# Antibody Fv replacements against a sigma-54-dependent Fis family regulator

The target is a sigma-54-dependent Fis family transcriptional regulator from a Pseudomonadota bacterium.

Target sequence: MDTKRILIVDDEANMCSIMQDILADEGYEVMVAENGSEALQIVREITPDLIITDINMPCMGGLELLREVKSLHPDIQFIIMTGFGELETYLKAMHDGAFDYITKPLNIEMLKIMVAKVLGQNRYFASGIFQRN

Starting Fv, numbered sequentially along each chain: VH: QVQLQESGAEVMKPGASVKISCKATGYSDIFRGTEWVKQRPGHGLEWIGEIGLFLSRPYYNEKFKGKATFTADTSSNTAYMQLSSLTSEDSAVYYCARQYRKTEYWGQGTTLTVSS VL: DIELTQSPATLSVTPGDSVSLSCRASQSNEYGPHWYQQKSHESPRLLIKYNFMLMSGIPSRFSGSGSGTDFTLSINSVETEDFGMYFCQQHYNNTGTFGGGTKLEIK

This is the structural model for those sequences.
Amino acid sequence: MDTKRILIVDDEANMCSIMQDILADEGYEVMVAENGSEALQIVREITPDLIITDINMPCMGGLELLREVKSLHPDIQFIIMTGFGELETYLKAMHDGAFDYITKPLNIEMLKIMVAKVLGQNRYFASGIFQRN
Amino acid sequence: QVQLQESGAEVMKPGASVKISCKATGYSDIFRGTEWVKQRPGHGLEWIGEIGLFLSRPYYNEKFKGKATFTADTSSNTAYMQLSSLTSEDSAVYYCARQYRKTEYWGQGTTLTVSS
Amino acid sequence: DIELTQSPATLSVTPGDSVSLSCRASQSNEYGPHWYQQKSHESPRLLIKYNFMLMSGIPSRFSGSGSGTDFTLSINSVETEDFGMYFCQQHYNNTGTFGGGTKLEIK
């Protein structure tokens, strides 16, 4: 079985913990990091399939992490967590190759749906909907 | 089957040090941390802290900084807690705990007795 | 630094009764407490995380409610296997603090 690996990057430990529990329950292997520098250390040792990162973190923020990882591992998918109303940050992340974003406060069902979509794990999103054009 | 096996009971003298181990078997996920909990007779539970096996990053309850030191060995899937400068107040049962999926597994407890 | 106050200290009930155990935090946290059960001479057992997430193998008669600083563990129709100690735990600022516990005992 090809279990997908997810890295959660957020300086708030409770956010990392709850996201880890939610996604592990869906069958993913889930790692956590407190900041971008710790996340890079993990990426060098264990390549995740998906990184979900907060934007505003001490030391290395999520946009810098996105750029650093994409330069080394273009295949790694990104989901950005951001506050409501941060349109310019969202557009910058999308330009730099992020898949999509999730707003805080966390919506558990939207998190599961987004992760399944980016990793191709949801048969409903793999239907002909995206192929109809 | 997932199991956490702690090292056996210890009888120690004041001023000594002890190292308690917590070995996980049946575990395929090394990304969950190992938590350490103290329980003295007639008292509730006290969280000592936690350590991740992968990055070996420890987190301590401020009350136990300088008393407890966590280490981990990823290759053997084992976490360690060293207690230093033992006093009678360190006499307790010490538990390790670690989550796998939607179940949290607990060691059987290590009874430490510190007496002259 | 967070303090968790559990009440009552002891609750005596008959099997079949429904009960509520209180956990009050000294500071607000967006994440609810974890709830543990500990029977005599046994390791603790995690029942619920974040006051809402029922752990595997835990009966649905256990549930969490409340928010902010006031949280409740409810046991609907207590069974004989439910007697023991109950602890809440909340993580705040990288420290996992336990409450003092509530003893649930047979009347």

All structures and binding outcomes here come from computed models of the complex, and none is measured.

## Step 1: heavy-chain R32L

Heavy-chain Arg32, in CDR-H1, forms a salt bridge with target Asp21 and rests against target Gln20. R32L leaves the predicted hold on the target far looser than in the running best, here the starting design. The variant has no reliable docked position, probably because leucine cannot balance the charge of Asp21. Arg32 stays.

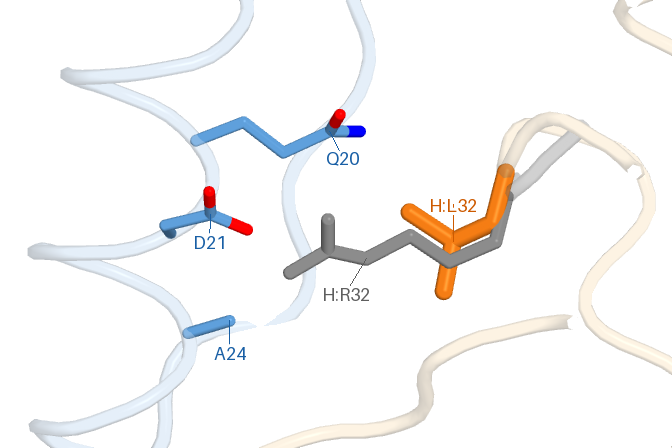
Heavy-chain R32L beside target Gln20, Asp21 and Ala24, with the old side chain gray, the new one orange and target residues blue. Dashes in these pictures mark polar contacts in a single prediction; some don't hold up in repeat predictions, and the text doesn't count them.

## Step 2: heavy-chain K102R

Heavy-chain Lys102, in CDR-H3, lies against target Asp25 and forms a salt bridge with it. Predicted affinity following K102R is roughly maintained. Arginine makes the same contacts, suggesting that either positive side chain suits this acidic site. The running best is unchanged.

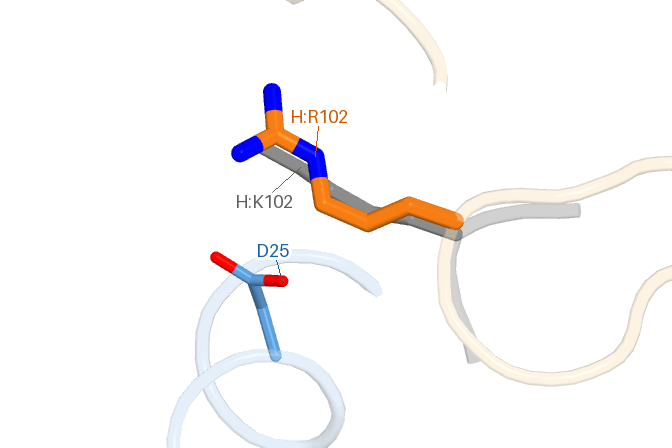
Heavy-chain K102R beside target Asp25.

## Step 3: light-chain P33A

Light-chain Pro33, in CDR-L1, makes no consistent contact with the target. The computed change in binding for P33A is an increase, and the variant becomes the running best.

Alanine makes no consistent contact either. Nearby, light-chain Met53 gains contact with target Ile22, while light-chain Phe52 loses target Ile18. The benefit appears indirect: removing proline's backbone constraint may let the neighboring loops settle differently.

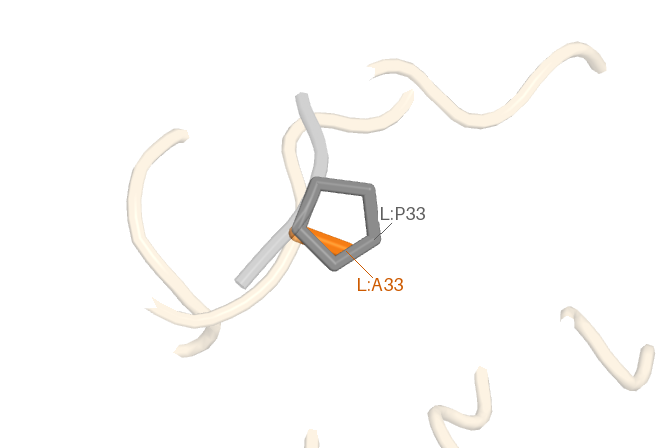
Light-chain P33A, with no target residue close enough to be drawn.

## Step 4: light-chain K49L

Light-chain Lys49 is a framework residue that touches target Asp21 and forms a salt bridge with it. The modelled binding outlook for K49L is strongly negative. No dependable arrangement of the complex emerges. As with heavy-chain Arg32, the likely cause is an uncharged, hydrophobic group replacing a partner of Asp21. Lys49 is retained.

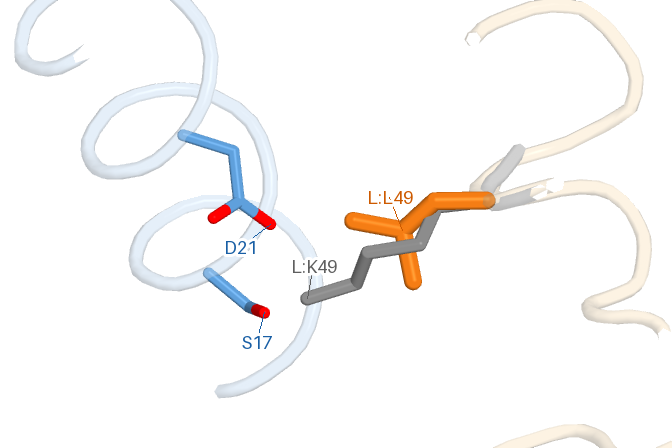
Light-chain K49L, superimposed on the earlier design's pose, beside target Ser17 and Asp21.

## Step 5: heavy-chain K102R with light-chain Ala33 present

Heavy-chain Lys102 still pairs with target Asp25 in the running best. Repeating K102R in this background leaves the predicted hold about as it was. Arginine again keeps the salt bridge, and heavy-chain Phe54 adds a contact with target Glu45. The conserved charge seems to matter more than its shape, and lysine remains.

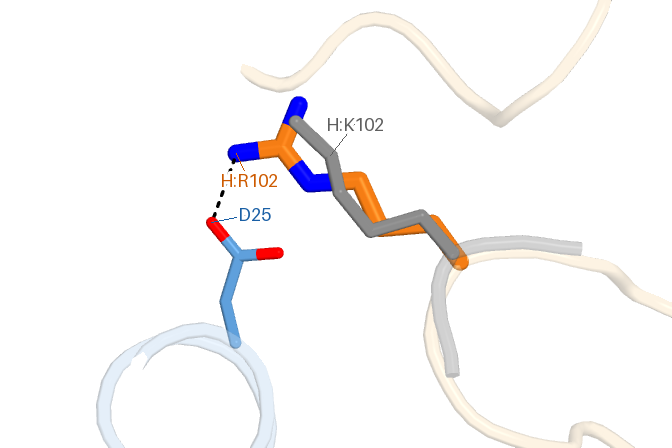
Heavy-chain K102R beside target Asp25.

## Step 6: heavy-chain L55I

Heavy-chain Leu55, in CDR-H2, lies across Glu38, Gln41 and Ile42 on a target helix. Following L55I, computed affinity stays close to that of the running best. Isoleucine reaches only Ile42, so this hydrophobic contact may supply most of what an aliphatic residue contributes here. The replacement is not adopted.

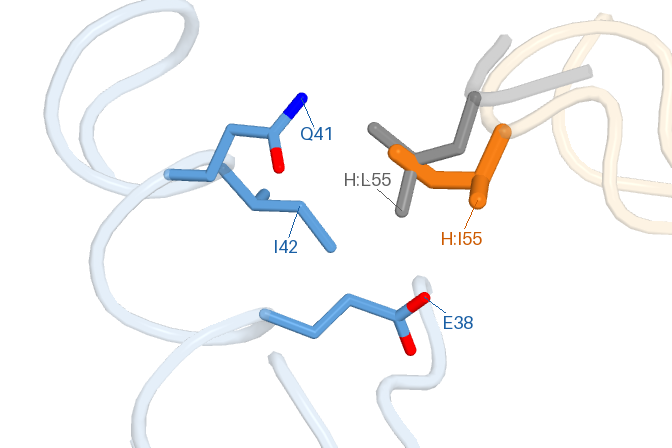
Heavy-chain L55I beside target Glu38, Gln41 and Ile42.

## Step 7: heavy-chain R57N

Heavy-chain Arg57, in CDR-H2, contacts target Glu34 and Glu38, forming a salt bridge with the latter. R57N produces essentially no change in predicted binding. Asparagine only grazes Glu38, and heavy-chain Tyr59 loses its hydrogen bond to Glu34. The contacts do not explain this tolerance, although solvent-exposed polar pairs often contribute little. Arg57 stays.

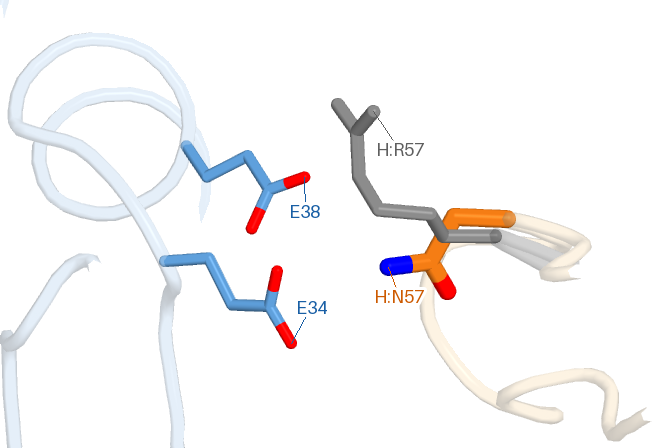
Heavy-chain R57N beside target Glu34 and Glu38.

## Step 8: light-chain Y50N

Light-chain Tyr50, in CDR-L2, hydrogen-bonds to target Ser17 and Asp21 and to the backbone of Ser17 and Ile18. It also presses against Ile18 and Asp21. The predicted outlook for Y50N is negative, so Tyr50 is kept.

Asparagine retains only the Ile18 contact. The salt bridge from heavy-chain Lys102 to target Asp25 and the hydrogen bond from light-chain Tyr31 to target Glu12 also disappear. The short amide probably lacks the reach and surface that let tyrosine seat this helix.

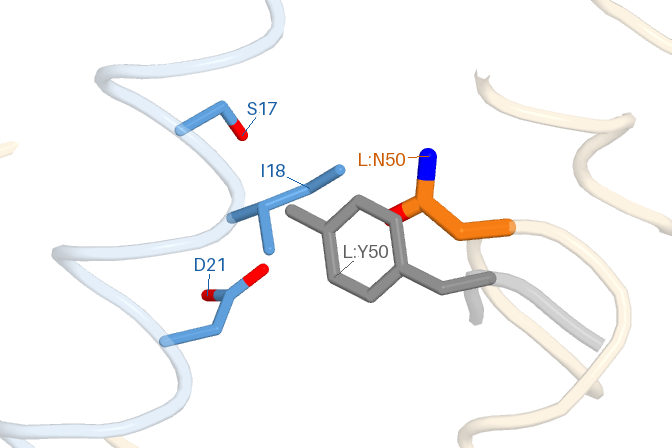
Light-chain Y50N beside target Ser17, Ile18 and Asp21.

## Step 9: light-chain Y31R

Light-chain Tyr31, in CDR-L1, hydrogen-bonds to Glu12 in a target loop and covers target Glu12, Asn14, Met15 and Ile18. Y31R leaves the modelled hold much looser than in the running best and is discarded.

Arginine forms a salt bridge with Glu12 and touches Asn14, but loses Met15 and Ile18. Light-chain Phe52 regains Ile18, while light-chain Tyr50 loses a hydrogen bond to target Ser17. A charge pair apparently cannot replace the ring on this partly hydrophobic patch.

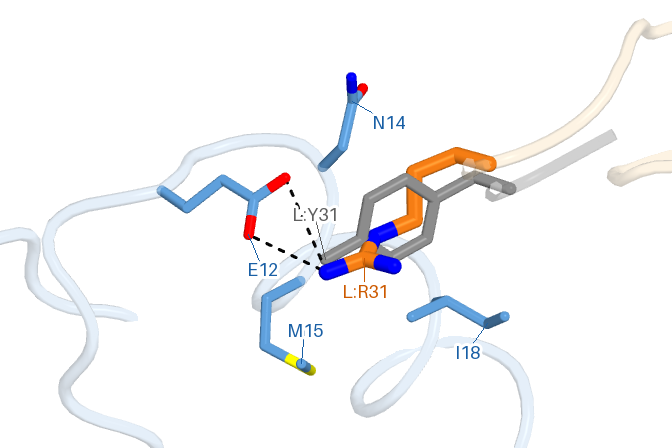
Light-chain Y31R beside target Glu12, Asn14, Met15 and Ile18.

## Step 10: light-chain H91D

Light-chain His91, in CDR-L3, hydrogen-bonds through its backbone to target Asn14. Predicted affinity decreases following H91D, and histidine stays. Aspartate preserves the backbone bond, but light-chain Tyr50 loses a hydrogen bond to target Ser17. The replacement may disturb its neighbors, or its negative charge may be unwelcome near an acidic target surface.

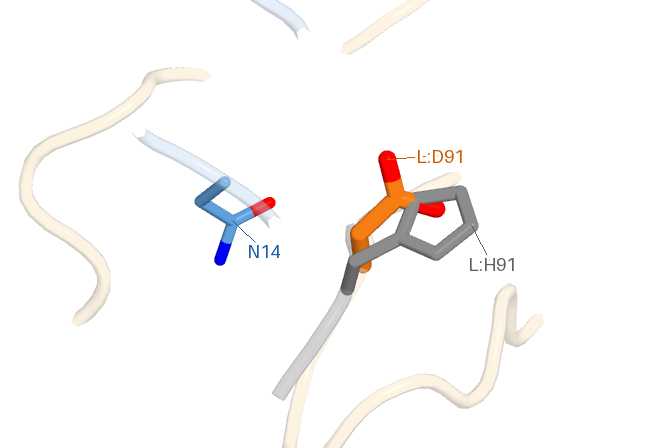
Light-chain H91D beside target Asn14.

## Step 11: light-chain Y31M

Y31M replaces the light-chain tyrosine that hydrogen-bonds to target Glu12 and covers Asn14, Met15 and Ile18. The computed change in binding is a decrease, though a smaller one than with arginine.

Methionine keeps Asn14 and Ile18 but loses Glu12 and Met15, and light-chain Tyr50 again loses a bond to target Ser17. A flexible hydrophobic chain seems to recover only part of tyrosine's role. Tyr31 remains.

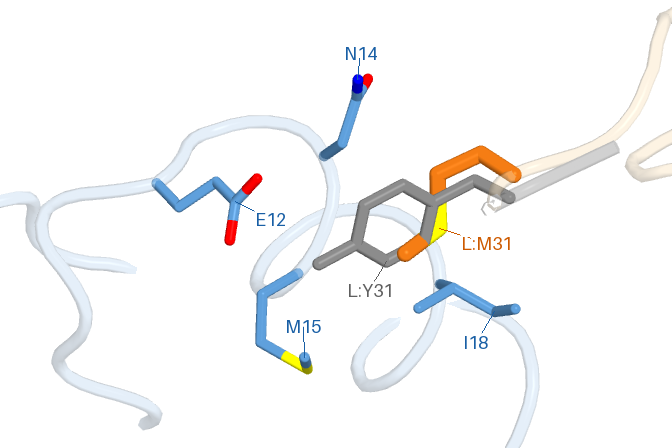
Light-chain Y31M beside target Glu12, Asn14, Met15 and Ile18.

## Step 12: heavy-chain F31M

Heavy-chain Phe31, in CDR-H1, rests on target Glu29, Met31 and Ile46. The expected effect of F31M on binding is about neutral. Methionine touches only Met31, on a target strand, while heavy-chain Phe54 picks up target Glu45. A hydrophobic contact may be sufficient here even without a ring. The running best keeps phenylalanine.

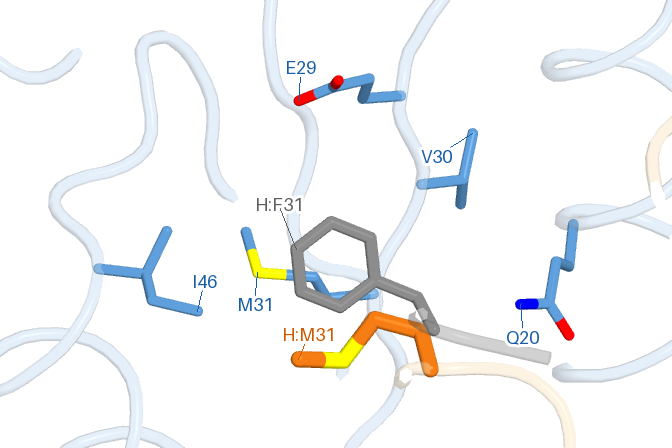
Heavy-chain F31M beside target Gln20, Glu29, Val30, Met31 and Ile46.

## Step 13: heavy-chain L55F

Heavy-chain Leu55 contacts target Glu38, Gln41 and Ile42 in the running best. L55F leaves the predicted hold tighter, and this variant becomes the new running best.

Phenylalanine touches the same residues. Heavy-chain Phe31 gains Ile42, while heavy-chain Phe54 loses target Ile46. The broad ring may cover the helix more fully than leucine or isoleucine, with the neighboring aromatic residues regrouping around Ile42.

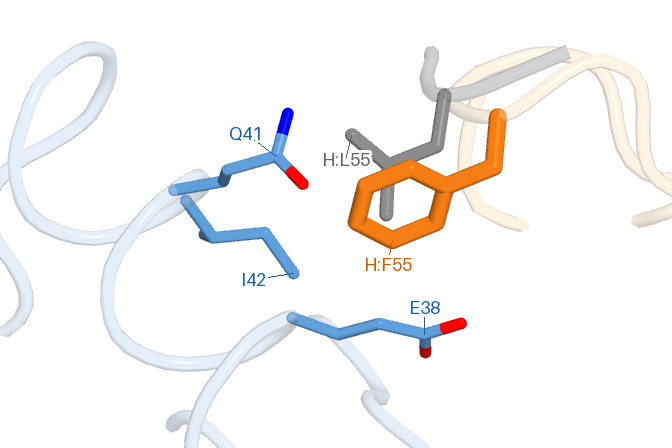
Heavy-chain L55F beside target Glu38, Gln41 and Ile42.

## Step 14: light-chain Y31K

Light-chain Tyr31 still spans target Glu12, Asn14, Met15 and Ile18, with its hydrogen bond to Glu12. Following Y31K, modelled affinity falls sharply from that of the running best.

Lysine only brushes Asn14 and forms no salt bridge with Glu12, and heavy-chain Phe55 loses target Gln41. Together with the arginine and methionine results, this suggests that the site needs both a broad nonpolar face and a hydrogen-bonding tip. Tyrosine is retained.

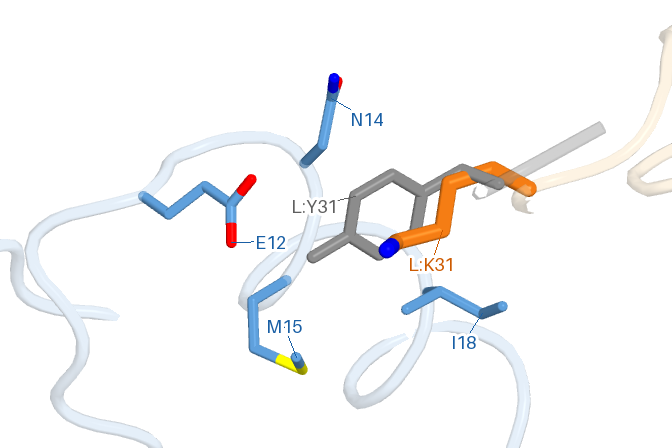
Light-chain Y31K beside target Glu12, Asn14, Met15 and Ile18.

## Step 15: light-chain F52M

Light-chain Phe52, in CDR-L2, sits against Ile108 on another target helix. The predicted change in binding for F52M is a decrease. Methionine finds no lasting contact, and light-chain Met53 loses target Ile22. The rigid ring probably holds this hydrophobic contact better than a flexible chain can. Phe52 stays.

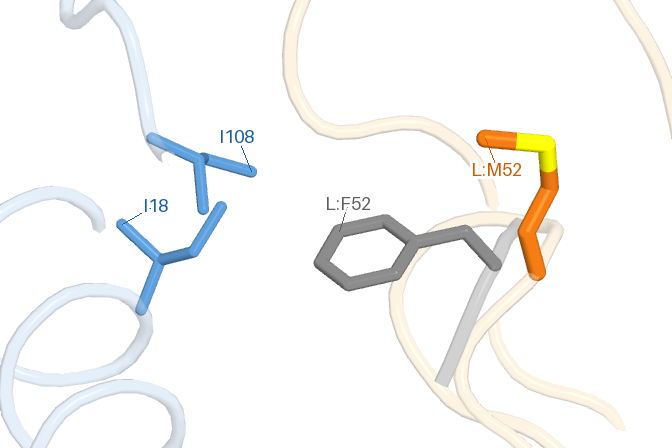
Light-chain F52M beside target Ile18 and Ile108.

## Final design

The best design overall carries P33A/L55F, in the light chain and heavy chain respectively. It is predicted to bind better than the starting Fv, and its interface is modelled with confidence.

Final sequence: VH: QVQLQESGAEVMKPGASVKISCKATGYSDIFRGTEWVKQRPGHGLEWIGEIGLFFSRPYYNEKFKGKATFTADTSSNTAYMQLSSLTSEDSAVYYCARQYRKTEYWGQGTTLTVSS VL: DIELTQSPATLSVTPGDSVSLSCRASQSNEYGAHWYQQKSHESPRLLIKYNFMLMSGIPSRFSGSGSGTDFTLSINSVETEDFGMYFCQQHYNNTGTFGGGTKLEIK

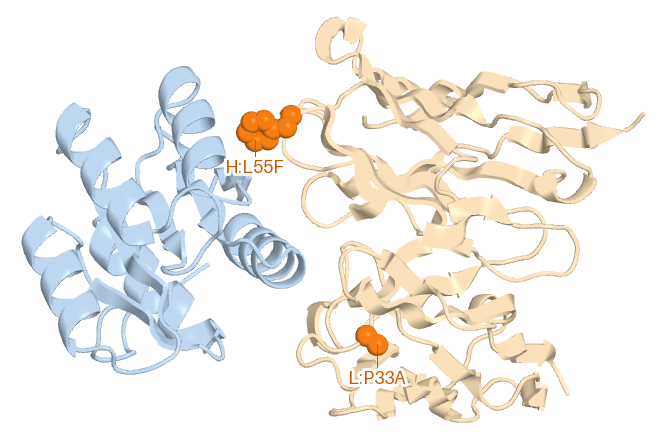
The whole final complex, with the target pale blue, the binder pale orange and the side chains that differ from the start as orange spheres.

## What the predictions favor against this target

The predictions favor positive charges around target Asp21, supplied by heavy-chain Arg32 and light-chain Lys49. Heavy-chain Gln99, which is not varied, adds a hydrogen bond there. Target Asp25 accepts either lysine or arginine at heavy-chain position 102, whereas the charge of heavy-chain Arg57 near target Glu34 and Glu38 appears dispensable.

Aromatic side chains carry much of the remaining interface. Tyrosine is favored at light-chain positions 31 and 50, combining packing with hydrogen bonds along the target from Glu12 to Asp21. Phenylalanine is favored at light-chain position 52, against target Ile108, and at heavy-chain position 55, over target Ile42. Heavy-chain position 31 tolerates methionine, and alanine is preferred to proline at light-chain position 33, apparently for indirect reasons.

The models argue against swapping either positive partner of Asp21 for leucine, exchanging the light-chain rings at positions 31, 50 and 52 for smaller or more flexible side chains, and placing aspartate at light-chain position 91. Although the target surface is acidic, a positive charge is a poor substitute for the tyrosine beside its Glu12.